User: A loop aspartate, within reach of all three CDRs of my starting nanobody, marks this site on a bacterial nucleotidyltransferase substrate binding protein like protein.

Target: MYDLSLLKEKLQQINDALSRIEKRSSAVKAPADFMKTDANQDKLDAIAMLLIAIGESFKKIDKETEGSFLKKYPEIDWKGVIGVRHVLAHDYFDIDVEEIYKICKQDIPVLRKVISRMLSEMK

Nanobody: QVQLVETGGGLVQPGGSLRLSCTASGYAFEFYSMNWVRQAPGKGLEWLSGISSSGENTYYVDSVKGRFTISRDNAKNTLYLQMNSLQPDDTAVYFCARGSWARPPTEDFAYWGQGTQVTVSS

How should I read each step?

Advisor: Every structure and outcome here is predicted, and none is measured. Each step changes the nanobody and is compared with the parent sequence, the best design so far. Numbering is sequential along each chain, and the partners a nanobody residue touches are always the target's.

User: Nanobody Glu30 pairs with target Lys79, Phe31 rests against Lys79, Gly83 and His86, and Tyr32 meets Val87 and Glu99. What does E30F+F31Q+Y32K do?

Advisor: Computed binding drops sharply, and no reliable pose emerges. Replacing an acid and both rings at once may remove too much of CDR1's contact surface.

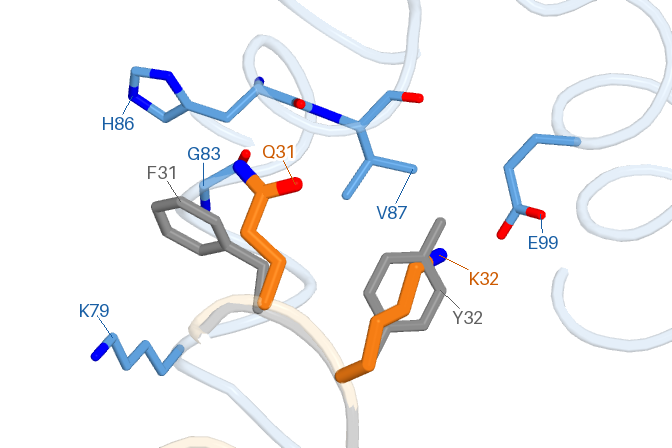
F31Q and Y32K overlaid on the parent pose near target Lys79, His86 and Glu99, with old side chains gray, new ones orange and target residues blue. Here and below, any dashes link polar atoms that lie close in one sampled model; only those that persist from model to model count as bonds in the text.

User: And F31Q+S52Y+S54Q? Phe31 lies against the target helix, while the serines graze Asp77 and Lys79.

Advisor: Computed binding holds about level, so the parent stays. Nanobody Gln31 touches His86 and Val87, Tyr52 hydrogen-bonds to the Pro74 and Glu75 backbones, and Gln54 meets Lys79. Losses elsewhere, including nanobody Glu30's salt bridge, may offset these gains.

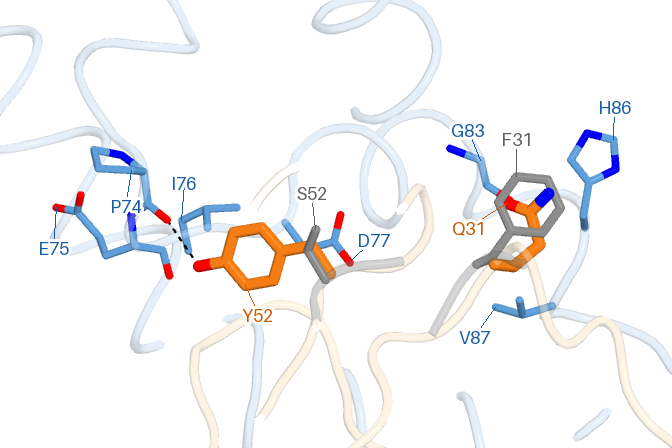
F31Q and S52Y with target Pro74, Glu75, His86 and Val87.

User: What about W101G+Y111D? Nanobody Trp101 nestles among target Gly80, Val81, Val84, Val87, Ile103 and Asp107; Tyr111 skims Lys102.

Advisor: Computed binding falls steeply, leaving no dependable pose. Glycine probably leaves that largely nonpolar pocket empty.

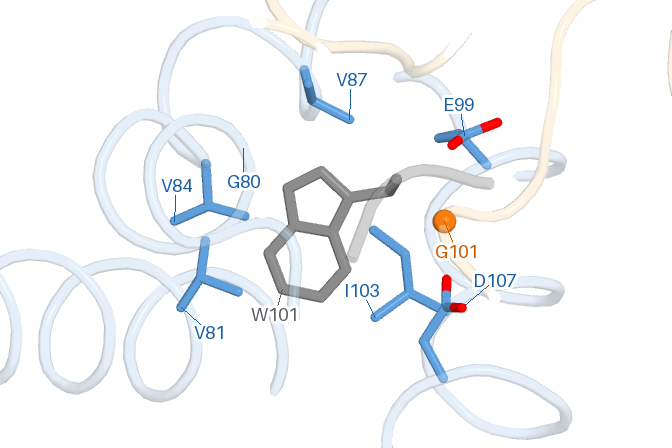
W101G overlaid on the parent pose near target Val81, Val84 and Ile103.

User: S33D+W101S+D108E alters that same tryptophan, plus light contacts with target Asp77 and Gln106. What happens?

Advisor: Again computed binding goes far down, without a credible pose. Serine is presumably too small for the pocket, and nanobody Asp33 may repel Asp77.

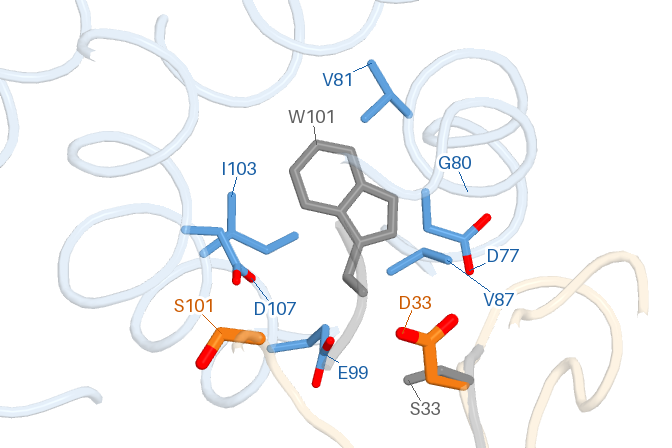
W101S and S33D overlaid on the parent pose near target Asp77, Val81 and Ile103.

User: And R103Q+P104V? Nanobody Arg103 pairs with Asp107 and touches Val110; Pro104 rests on Glu75.

Advisor: Computed binding goes up, making this the parent sequence. Nanobody Gln103 hydrogen-bonds to Asp107 and the Gln106 backbone, while Val104 bonds backbone to backbone with Glu75 and touches Asp77. Together these may outweigh the lost salt bridge.

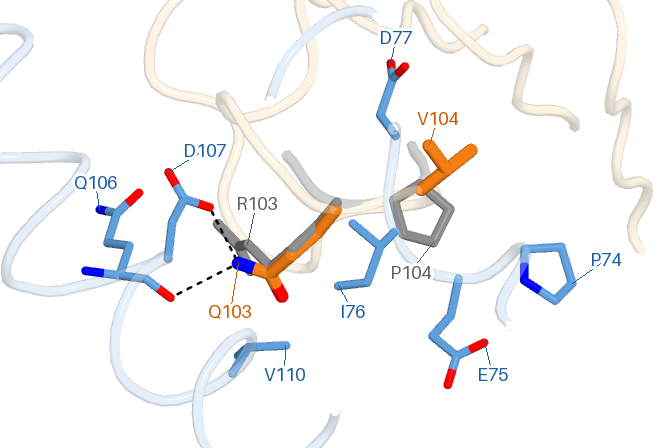
R103Q and P104V with target Glu75, Asp77, Gln106 and Asp107.

User: Nanobody Ser33 and Ser53 both hydrogen-bond to Asp77, and Phe31 still lies on the helix. How does F31L+S33R+S53R fare?

Advisor: It sends computed binding far down, with no trustworthy pose. Despite their complementary charge, the arginines probably crowd target Asp77.

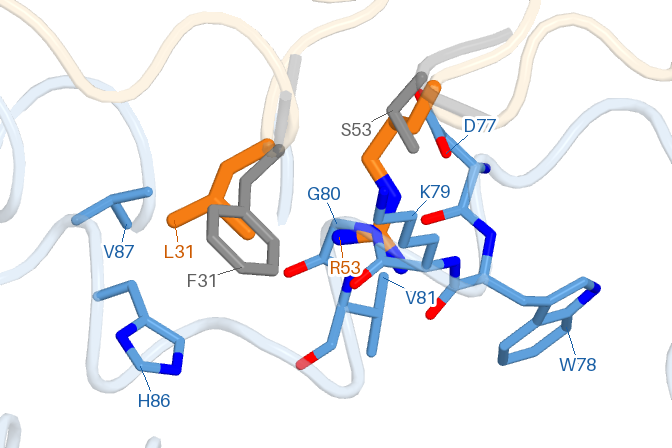
S53R and F31L overlaid on the parent pose near target Asp77, Lys79 and His86.

User: What of S33H+S52N? Nanobody Ser33 holds Asp77 through its backbone, while Ser52 only brushes it.

Advisor: Computed binding goes down. Both replacements merely graze Asp77, and the backbone bond disappears, suggesting that extra bulk disturbs this close approach.

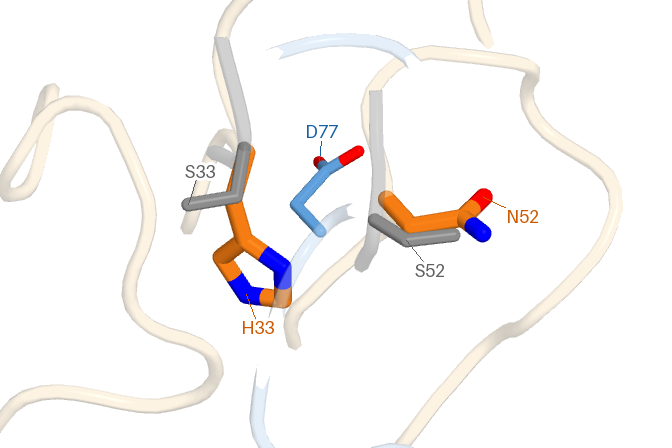
S33H and S52N beside target Asp77.

User: And E30G+Y32L, where nanobody Glu30 bonds to Lys79 and Tyr32 contacts Val87 and Glu99?

Advisor: A large fall in computed binding follows. The pose shifts, nanobody Gly30 has no stable partner, and Leu32 hardly reaches Glu99. Losing both polar attachments likely loosens CDR1.

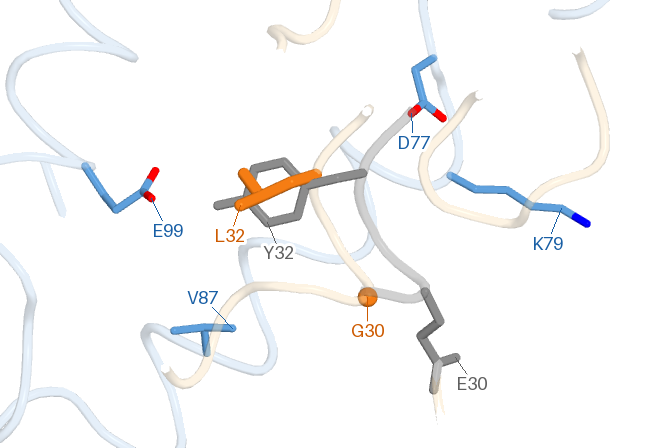
Y32L and E30G with target Lys79, Val87 and Glu99.

User: What about S52T+S53L+A110V? Nanobody Ser53 hydrogen-bonds to Asp77, Ser52 skims it, and Ala110 skims Lys102.

Advisor: Computed binding plunges, and the pose is uncertain. Leucine lacks the hydroxyl that holds target Asp77, a plausible cause that this combination doesn't isolate.

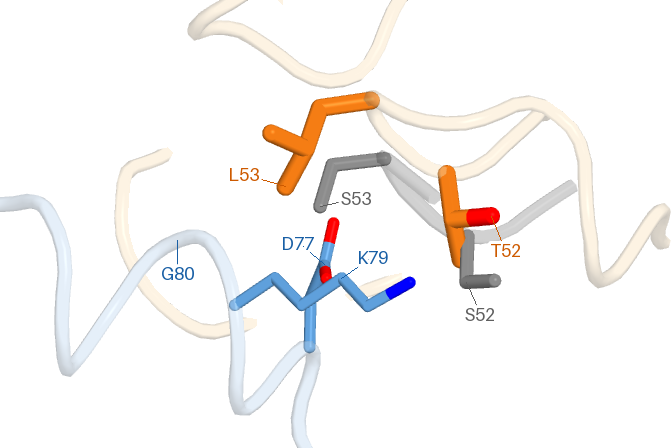
S53L and S52T with target Asp77, Lys79 and Gly80.

User: And A28T+F31T+W101F? Nanobody Ala28 grazes His86, Phe31 leans on it, and Trp101 fills the pocket, now reaching Leu51 and Leu111.

Advisor: Computed binding is much lower. In a shifted pose, nanobody Phe101 occupies the pocket but misses both leucines, while the threonines make little contact. Smaller side chains at 31 and 101 may share the blame.

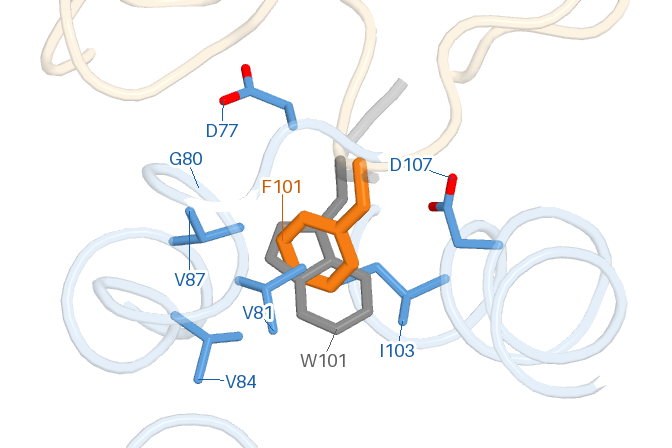
W101F among target Val81, Val84, Ile103 and Asp107.

User: Nanobody Phe31 covers Lys79, Gly83 and His86, and Gln103 bonds to Gln106 and Asp107. What does F31W+Q103S do?

Advisor: It lowers computed binding. Nanobody Trp31 keeps the same partners, but Ser103 loses the hydrogen bonds, making its short reach the likelier cause.

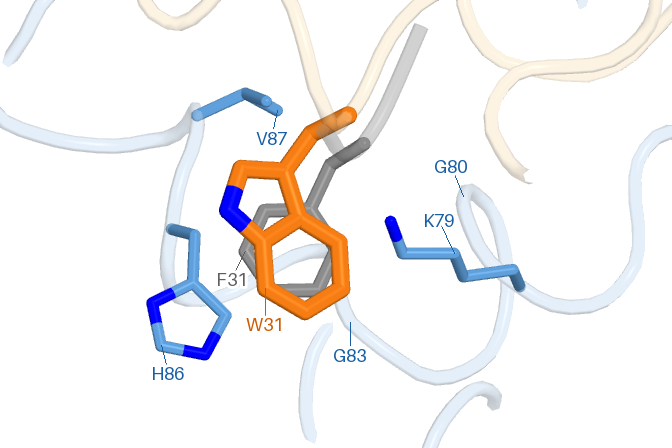
F31W against target Lys79, Gly83 and His86.

User: And A28H+A110Y, replacing alanines that brush target His86 and Lys102?

Advisor: Computed binding is essentially unchanged, so neither is kept. Nanobody His28 bonds to the His86 backbone and Tyr110 leans on Lys102, but losing nanobody Glu30's salt bridge may cancel the benefit.

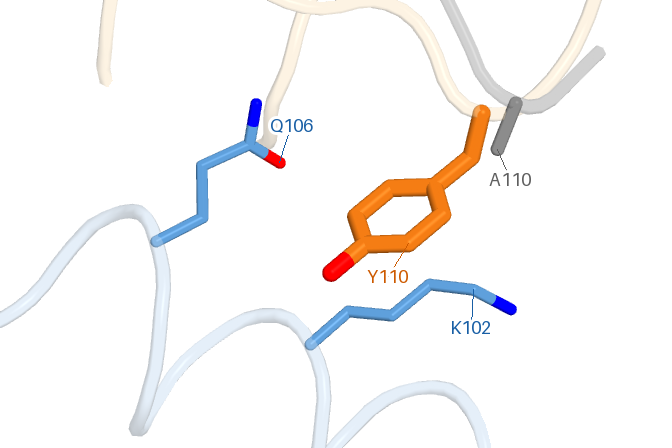
A110Y beside target Lys102 and Gln106.

User: What about A28P+Y32K+V104P? Nanobody Ala28 grazes His86, Tyr32 meets Val87 and Glu99, and Val104 holds Glu75 and Asp77.

Advisor: Computed binding rises, and all three changes enter the parent sequence. Nanobody Pro28 sits against His86 and Val87, and Lys32 forms a salt bridge with Glu99, while Pro104 makes no lasting contact. The prolines may also stiffen their loops, though the credit can't be divided.

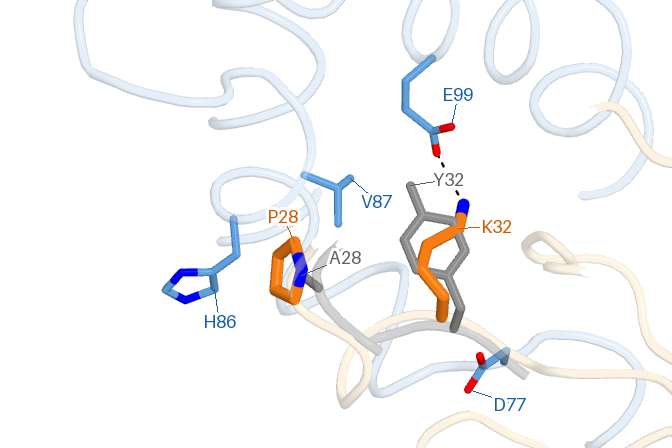
Y32K and A28P with target His86, Val87 and Glu99.

User: Nanobody Gln103 now touches Asp77 and bonds to the Glu75 backbone, Ser33 holds Asp77, and Ser54 skims Lys79. How does S33Y+S54W+Q103R fare?

Advisor: Computed binding goes down heavily. Nanobody Trp54 reaches Lys79, but displacement is possible, since nanobody Glu30 and Phe31 lose contacts there. Its Tyr33 and Arg103 also give up the backbone bonds to the target loop.

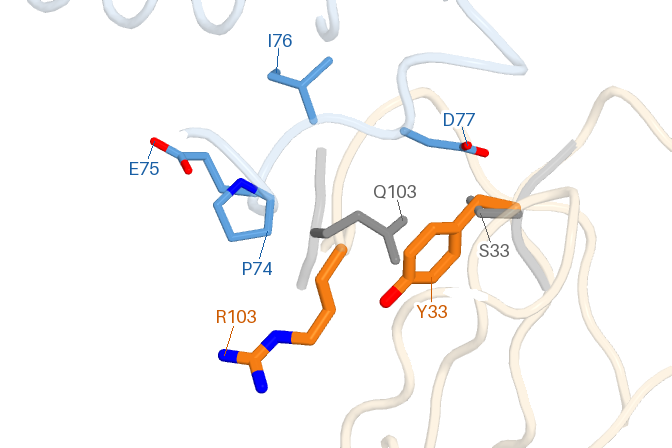
Q103R and S33Y with target Glu75 and Asp77.

User: And S33M+S100R+T106S? The serines hydrogen-bond to target Asp77 and Asp107, and the threonine grazes Val110.

Advisor: Computed binding declines. Nanobody Met33 keeps the backbone bond, and Arg100 gains salt bridges with Glu99 and Asp107. Some packing is lost elsewhere, but the contacts don't clearly explain the decline.

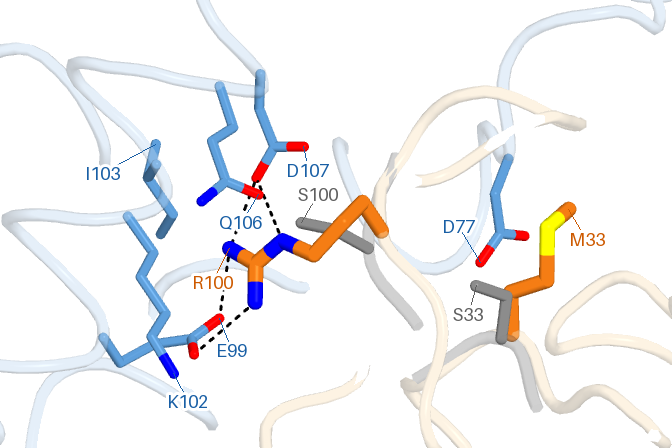
S100R and S33M with target Asp77, Glu99 and Asp107.

User: What of R98K+Q103K? Nanobody Arg98 pairs with Glu99, and Gln103 contacts Glu75 and Asp77.

Advisor: There is a steep drop in computed binding. The salt bridge and backbone bond survive, while packing against target Asp77 and Gln106 is reduced. Those losses seem too modest to explain its size.

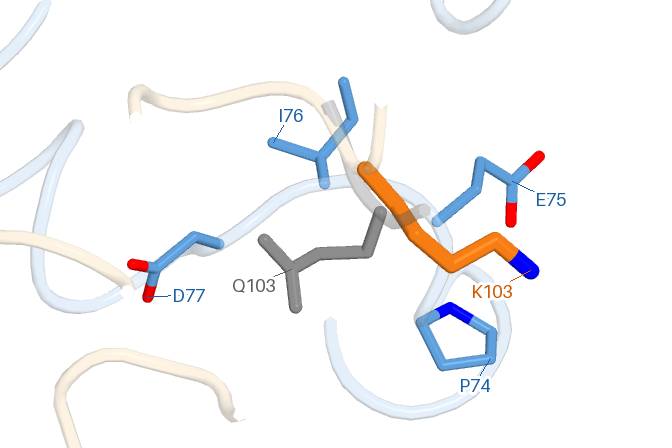
Q103K beside target Glu75 and Asp77.

User: And K32Y+S54D+Q103M? Nanobody Lys32 pairs with Glu99, Ser54 skims Lys79, and Gln103 lies along Glu75 and Asp77.

Advisor: Computed binding goes up, giving a new parent sequence. Nanobody Tyr32 touches and hydrogen-bonds to Glu99, Asp54 rests against Lys79, and Met103 keeps the backbone bond while adding packing on Glu75. A snugger fit across these positions may be responsible.

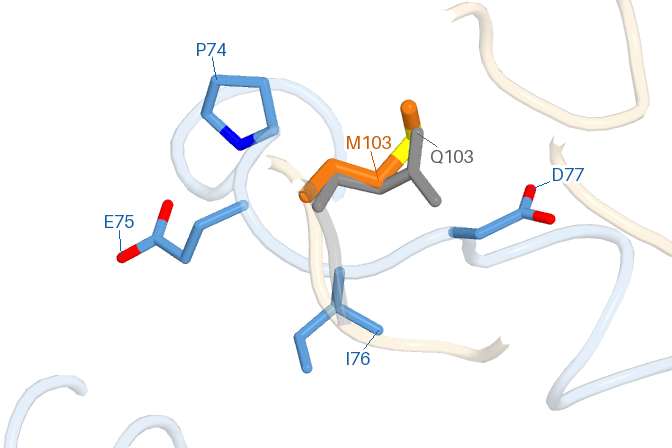
Q103M beside target Glu75 and Asp77.

User: Which design comes out best?

Advisor: The one carrying A28P+S54D+R103M, with nanobody Tyr32 and Pro104 restored. Its computed binding is far above the start's, and its interface is confidently predicted.

Sequence: QVQLVETGGGLVQPGGSLRLSCTASGYPFEFYSMNWVRQAPGKGLEWLSGISSDGENTYYVDSVKGRFTISRDNAKNTLYLQMNSLQPDDTAVYFCARGSWAMPPTEDFAYWGQGTQVTVSS

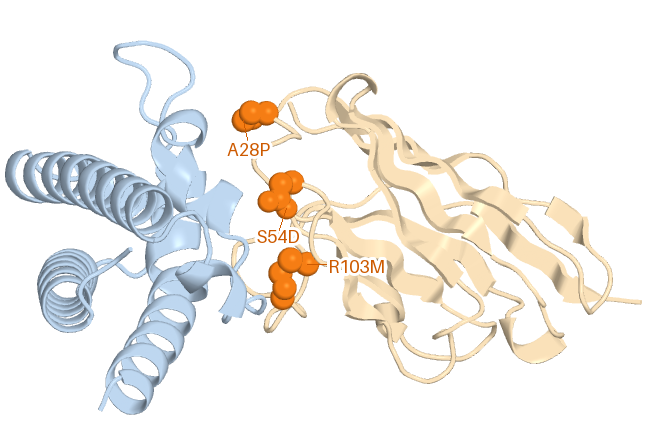
The final complex, with the target pale blue, the nanobody pale orange, and A28P, S54D and R103M as orange spheres.

User: What does this target want from a binder?

Advisor: The predictions favor nanobody Trp101 in the pocket lined by target Val81, Val84 and Ile103, and small serines at 33 and 53 holding target Asp77. They favor nanobody Glu30 and Phe31 beside target Lys79, with Arg98 and either tyrosine or lysine at 32 engaging target Glu99. At nanobody position 103, long uncharged glutamine or methionine accompanies gains, as do Pro28 and Asp54.

They argue against shrinking nanobody residue 101, enlarging 33 or 53, or putting a positive charge at 103, even beside target acids. Because every step combines changes, these preferences remain inferences.